Scientist: What surface does this minibinder cover on its target, bacterial 1-deoxy-D-xylulose-5-phosphate synthase?

The target sequence is: MTKLRDGNDVAIFGSGIMVSKALEAAKALELEGISVRVLNISTIKPLDREAVIRYASGVDAIVTAEEHTIIGGIGSAVVEALRGVSHAPVEFVGVPDTFGISAEGYGELLTHFKLTSEEVARTVRTLLKGDKK

The 74-residue starting binder is: SPEETSQAVERLVAEIIRAKGGRLTERERKIAEVIMTTNRMVYITFLMREFGISEENIRQFIREELERIRAVLQ

Backbone model:
Amino acid sequence: MTKLRDGNDVAIFGSGIMVSKALEAAKALELEGISVRVLNISTIKPLDREAVIRYASGVDAIVTAEEHTIIGGIGSAVVEALRGVSHAPVEFVGVPDTFGISAEGYGELLTHFKLTSEEVARTVRTLLKGDKK
Amino acid sequence: SPEETSQAVERLVAEIIRAKGGRLTERERKIAEVIMTTNRMVYITFLMREFGISEENIRQFIREELERIRAVLQ
């Protein structure tokens, strides 16, 4: 797991193409005064639990961004790593529970399932406006 | 543009998979994973430099992605 961008308001854990969408969202949110931390997760077997806890700390919102959920995905792995730890609310941006998604028109599929930098940014804004504990 | 190049590679790989009906041999799956990981690594590195991310973080990202590629090829 590598920290790609520093930030103190939000942590985004990304994998695959969604890392690019997370970086684009982070740039847009910084213009709005929202400081965004971005992490790349290359593997989830094993996922470095200590690193997840460290990089998820000190923020008001946590987002996971992934294009695929077949192997339990990074979203479930991040939530599991945070079990028993006090943390900010977690929201997921990923492919819906529709296994066997055709590779036809990959770019169109990303837009159809809202796997865009705009959707990542919208998710962050929603979390930051939601209940804080 | 780097983004257009990245999308073109992903579209090409997706078209090849679709032409095979989504059925890849283990070797074909490994090759596709390597191509997709490498393509994404190049594009993400471009974005990291555009955003002023440190060379230390860029090197660490590349190292981790190369380790993932090595694991796929085993």

Colleague: The site spans a helix face, neighbouring strands and loops, and part of a second helix. Every structure and binding outcome we discuss comes from a prediction model, with nothing measured.

Scientist: Each variant is built on the best design so far, our baseline, and compared with it. Which way does Y43H, in binder helix 2, shift affinity?

Colleague: Downward, by prediction. Neither design has a reliable pose, so contacts cannot tell us why.

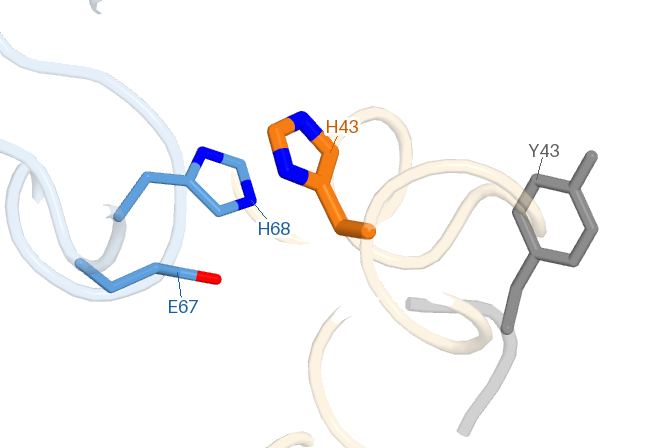
Y43H near target E67 and H68, with the old binder overlaid on the new pose, the old side chain gray, the new orange and target residues blue. Throughout, dashed lines are the polar contacts of just the one model drawn; the text goes by what most predictions agree on, which may be fewer bonds.

Scientist: Is E10K, in helix 1, an upgrade?

Colleague: No, a predicted downgrade. The charge reverses, but there is still no dependable pose to interpret. The start remains the baseline.

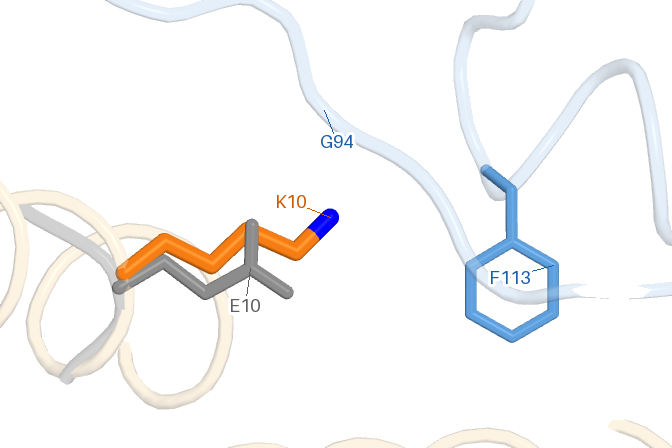
E10K near target G94 and F113, with the old binder overlaid on the new pose.

Scientist: Does combining T5I, R40N and R68E, one in each helix, gain or lose affinity?

Colleague: It gains predicted affinity and becomes the baseline. A credible pose emerges: binder E68 hydrogen-bonds to target S42 and T43 and rests against target I44, while binder N40 meets target I17. Binder I5 makes no consistent contact. A carboxylate plausibly suits those loop hydroxyls, though no replacement can take sole credit.

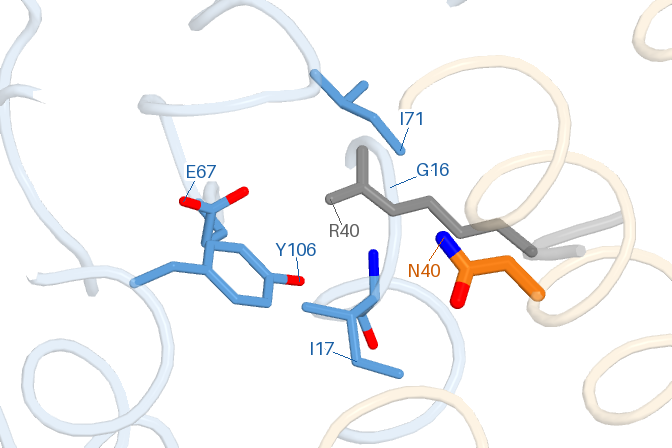
R40N with target G16, I17, E67, I71 and Y106.

Scientist: How does M36Q in helix 2, with F61L and E68D in helix 3, change binding?

Colleague: It sharply erodes predicted binding, and the pose becomes uncertain. Binder M36 only grazes the target in the baseline, but F61 lies against target L4 and N40. Losing that ring, or shortening binder E68's reach to the loop, could be responsible.

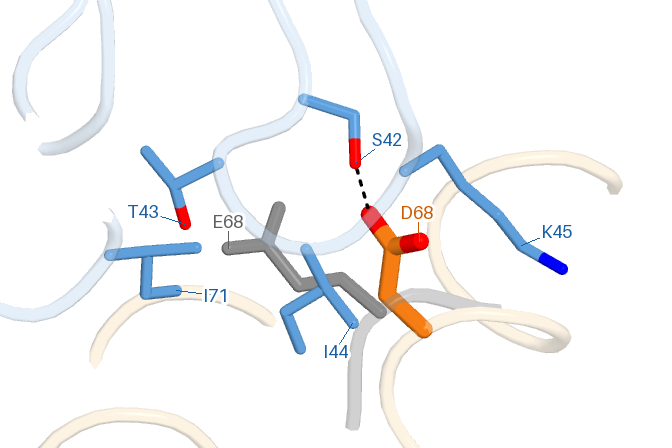
E68D with target S42, T43, I44, K45 and I71.

Scientist: What affinity change is expected for E10A with I44L, in helix 2?

Colleague: A large predicted decrease, with no reliable pose. In the baseline, binder E10 touches target I17, and binder I44 sits against target V19 and S20. Alanine cuts reach and leucine moves a branch point, so either might spoil the fit.

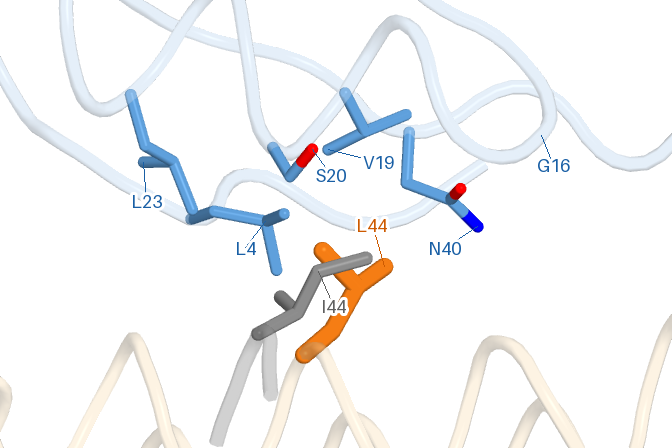
I44L with target L4, V19, S20 and L23.

Scientist: Which way do N40D and L47Y, both in helix 2, move affinity?

Colleague: Steeply downward in the model, leaving the pose unresolved. Aspartate brings charge to a position beside nonpolar target I17, and tyrosine may crowd binder L47's place against target S20, L23 and E24.

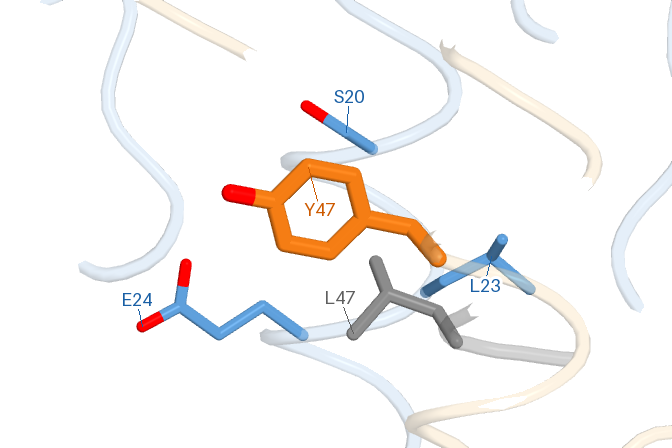
L47Y with target S20, L23 and E24.

Scientist: Is V72P, near the end of helix 3, an upgrade?

Colleague: No, a major predicted downgrade, without a trustworthy pose. The valine only brushes target I44, so proline's disruption of the helix seems a likelier cause than the lost contact.

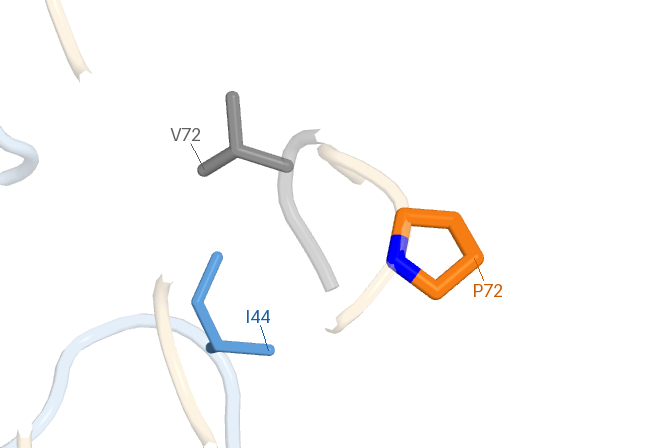
V72P near target I44, with the variant overlaid on the earlier pose.

Scientist: Do T37K and I44M, in helix 2, gain or lose affinity?

Colleague: They lose predicted affinity. Binder position 37 trades a faint touch on target I71 for a salt bridge to target E67, and M44 adds target L23 to its neighbours. But the pose shifts, and despite other gains, binder E10, E33 and L47 lose contact with target I17, I70 and E24, respectively. Those losses may outweigh the additions.

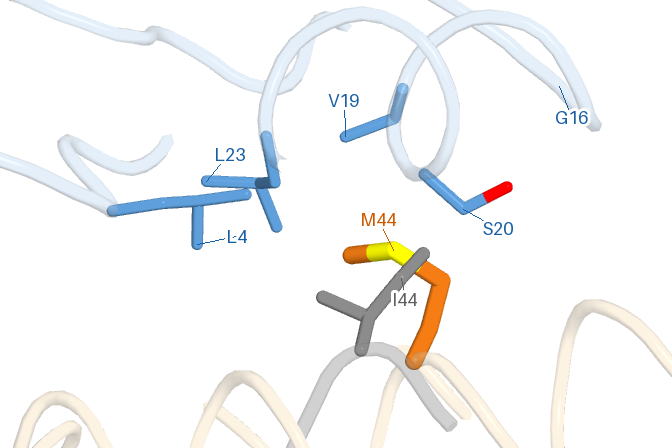
I44M with target L4, G16, V19, S20 and L23.

Scientist: What do E3H in helix 1 and E33R in helix 2 do to binding?

Colleague: They greatly boost predicted binding, giving a new baseline. Binder E3 sits near the like charge of target E24, whereas H3 hydrogen-bonds to it. Binder position 33 goes from resting on target I70 to skimming I71. Elsewhere, some packing is lost, but binder E10 gains a salt bridge to target K21, and binder N40 a hydrogen bond to the target G16 backbone. Relief of repulsion is a plausible explanation, although the replacements are not separated.

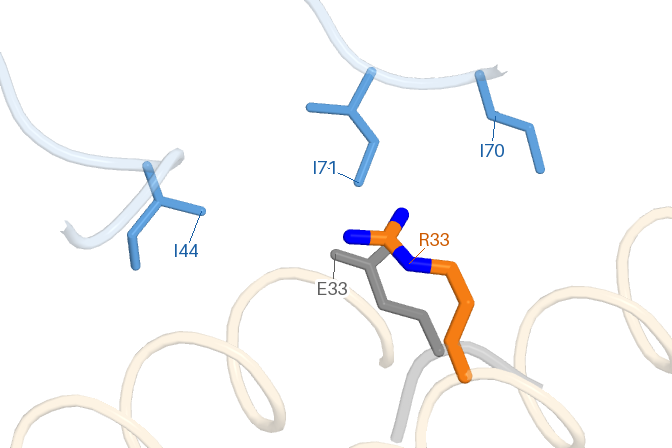
E33R with target I44, I70 and I71.

Scientist: What should we expect for affinity with E64K, in helix 3?

Colleague: A large computed decrease. The glutamate hydrogen-bonds to the target's M1 backbone, T2 and N40, whereas lysine merely grazes M1 and T2. Binder N57 and Q60 also lose bonds to the target backbone. This patch appears to want a hydrogen-bond acceptor, which lysine's side chain cannot supply.

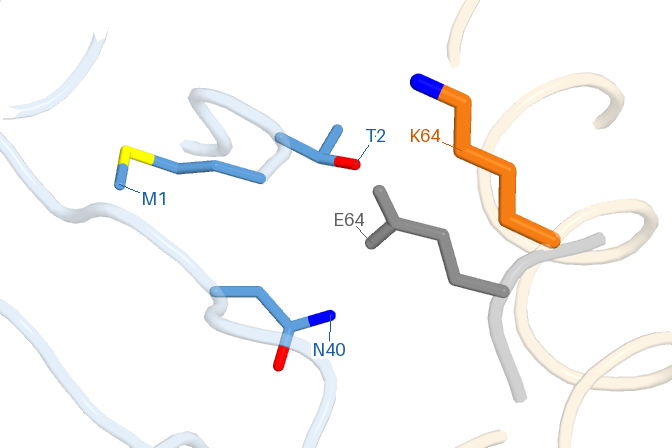
E64K with target M1, T2 and N40.

Scientist: Where do F61I, E64L and E67K, all in helix 3, take affinity?

Colleague: Far downward, by prediction, with no settled pose. They remove the ring against target L4, the acceptor for target T2 and N40, and the acid paired with target K45. Any of these could matter.

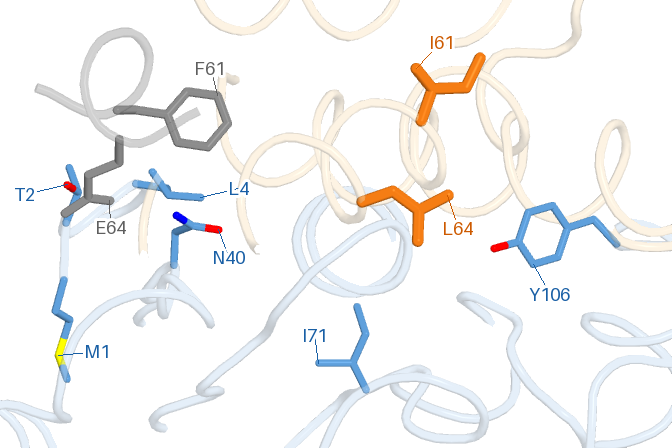
E64L and F61I near target M1, T2, L4 and N40, with the variant overlaid on the earlier pose.

Scientist: Is I44S an upgrade?

Colleague: Yes, a predicted upgrade, and it is carried forward. Isoleucine lies against target V19, S20 and L23, while serine hydrogen-bonds to the S20 backbone. Binder N40 also gains bonds to target S20, although binder Q60 loses its bonds to target M1 and T2. A small polar side chain may let helix 2 settle more snugly.

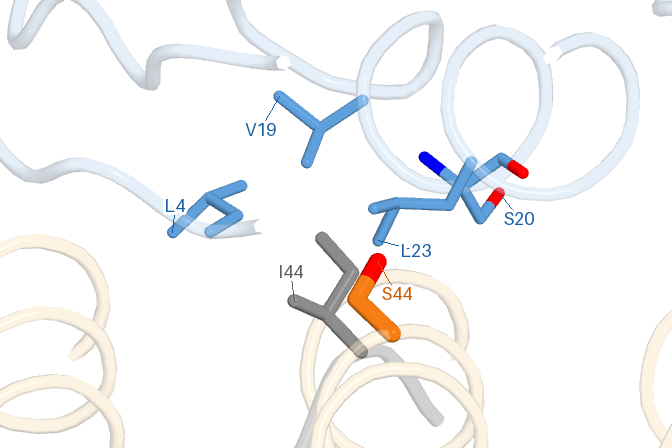
I44S with target L4, V19, S20 and L23.

Scientist: Does E10K with M36N gain or lose affinity?

Colleague: It loses affinity in the model. Binder position 10 swaps a salt bridge with target K21 for a nearby like charge. Binder M36 nestles against target I17 and Y106, whereas the shorter, polar asparagine hardly reaches I17. Both replacements plausibly contribute.

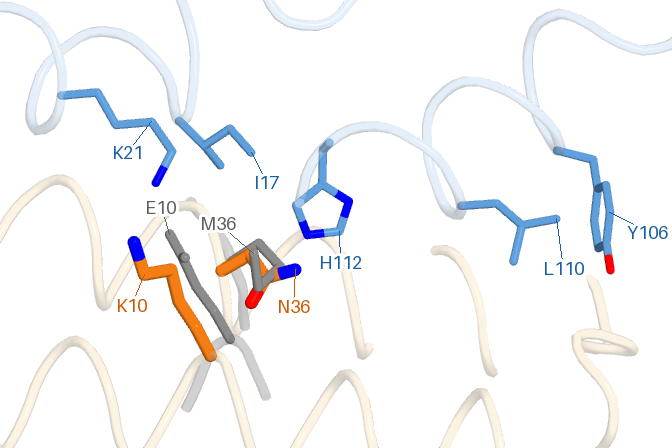
M36N and E10K with target I17, K21 and Y106.

Scientist: How does I17V in helix 1, with E64Y and E65D in helix 3, affect binding?

Colleague: It severely erodes predicted binding, and no dependable pose remains. Binder I17 and E65 make only glancing contacts in the baseline, so suspicion falls on the bulky tyrosine replacing E64's hydrogen-bonding carboxylate. That agrees with E64K but is not isolated here.

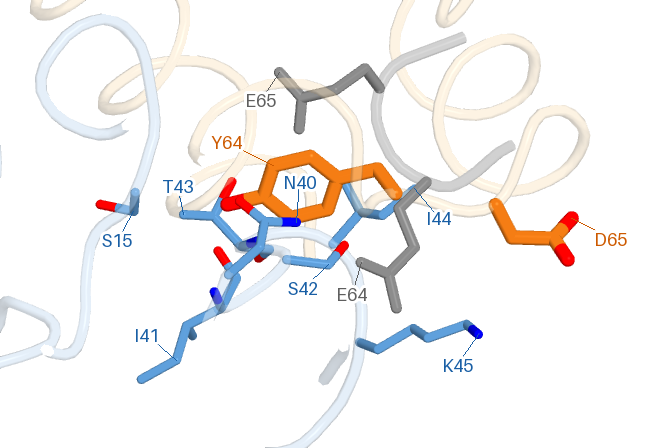
E64Y and E65D near target N40, S42 and K45, with the variant overlaid on the earlier pose.

Scientist: What affinity change is expected from Y43H on the current baseline?

Colleague: None to speak of in the prediction, so tyrosine stays. Both rings lie against target S20 and E24 and hydrogen-bond to E24, suggesting either polar aromatic serves. The same replacement sets the starting design back, so its effect depends on the surrounding sequence.

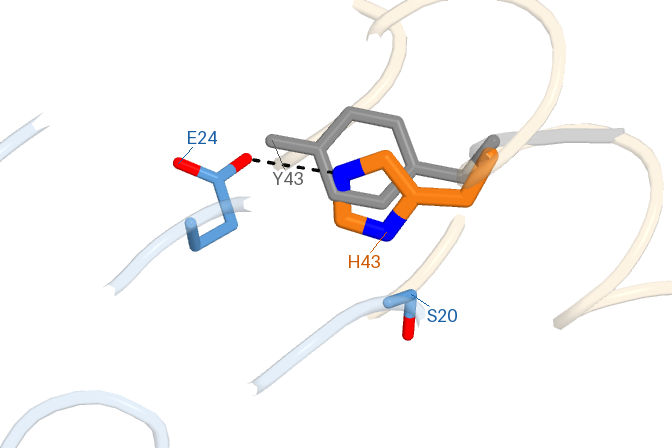
Y43H with target S20 and E24.

Scientist: Which way do N40L and F51M in helix 2, plus E67K, shift affinity?

Colleague: Sharply downward, as modelled. Leucine fits against target G16, I17, V19 and S20 but cannot make asparagine's hydrogen bonds. Methionine keeps phenylalanine's contacts with target L23 and K27 but loses R5. Binder K67 puts positive charge near target K45, while binder E64 pairs with K45 and abandons its hydrogen bonds. The lost polar contacts may explain much of the drop.

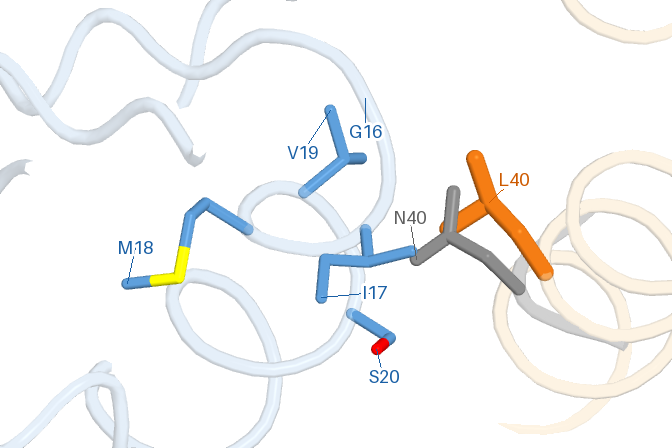
N40L with target G16, I17, M18, V19 and S20.

Scientist: Is E50P, in helix 2, an upgrade?

Colleague: No, a predicted downgrade. The salt bridge to target K27 disappears, and binder F51 loses target L23. Proline may also distort the helix, and new contacts from binder R29 and L47 apparently fail to compensate.

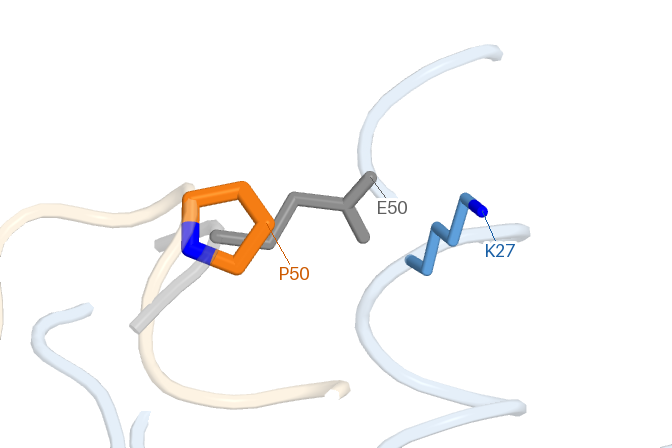
E50P with target K27.

Scientist: Does the variant with E10F, F61Y and E67D gain or lose affinity?

Colleague: It loses a great deal of predicted affinity. The pose shifts and none of the new residues holds a steady contact. Gone are binder E10's bridge to target K21 and binder F61's fit against target L4, V19 and N40. Tyrosine's hydroxyl may suit that largely nonpolar spot poorly, but its share is unknown.

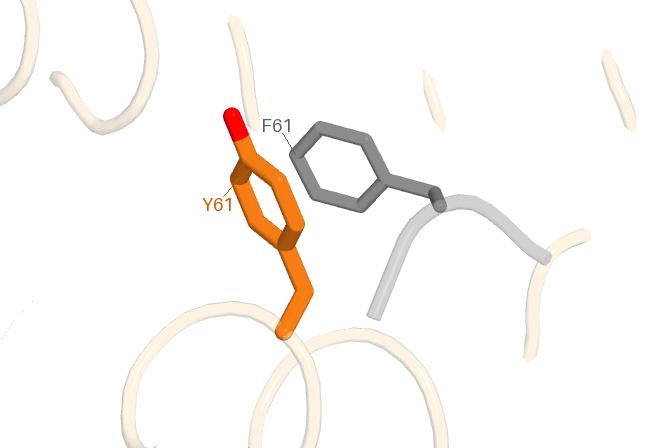
F61Y, with the old binder overlaid on the new pose and no target residue near enough to draw.

Scientist: How do I17A, Y43F and S44P change binding?

Colleague: They strongly erode predicted binding, leaving the pose uncertain. Alanine trims a marginal contact with target Y106 and G107, phenylalanine lacks the hydroxyl for bonding to target E24, and proline removes serine's hydroxyl while probably straining helix 2.

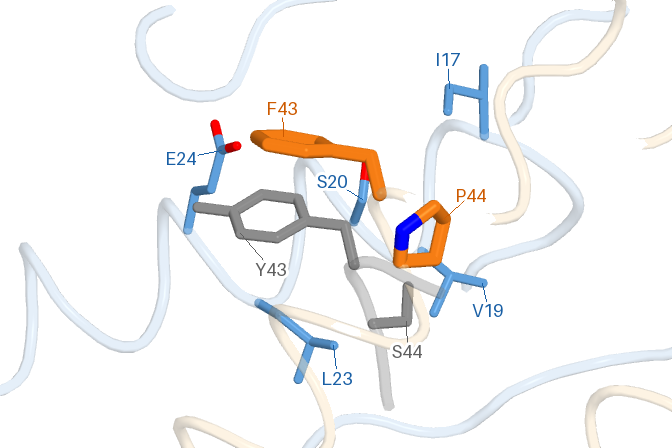
Y43F and S44P with target I17, V19, S20, L23 and E24.

Scientist: Which design is best overall?

Colleague: The one carrying E3H, T5I, E33R, R40N, I44S and R68E. It is predicted to bind far better than the start, with a confidently modelled interface.

Its sequence is: SPHEISQAVERLVAEIIRAKGGRLTERERKIARVIMTTNNMVYSTFLMREFGISEENIRQFIREELEEIRAVLQ

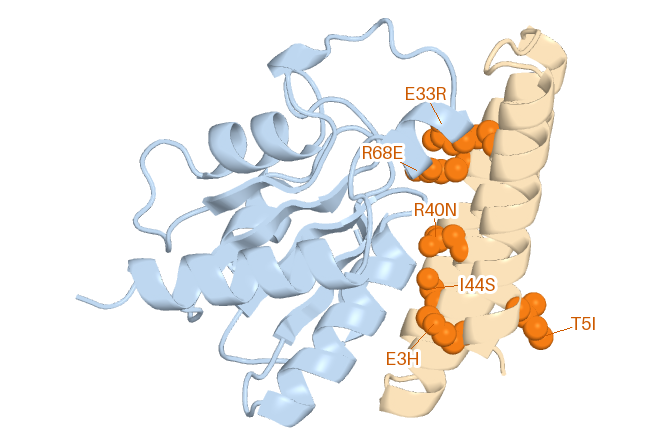
The whole final complex, with the target pale blue, the binder pale orange and side chains that differ from the start as orange spheres.

Scientist: So what does this target want from a binder?

Colleague: The predictions favor well-placed hydrogen bonds flanked by nonpolar packing. On binder helix 2, that means an amide at 40 for target G16 and S20, a small polar residue at 44, and a polar aromatic at 43 for target E24. On helix 3, they favor glutamate at 64 for target M1, T2 and N40, and at 68 for target S42 and T43.

Nonpolar binder side chains cover the rest: M36 on target I17 and Y106, L47 and F51 on target L23, and F61 on target L4 and V19. Acids at binder 10 and 50 complement target K21 and K27, while histidine at 3 suits target E24. The evidence is cleanest for binder 44, 50 and 64, where single replacements change the outcome and the contacts can be compared.

The predictions argue against facing like charges, putting proline in the helices, and giving up hydrogen bonds at binder 40 or 64 for extra nonpolar bulk.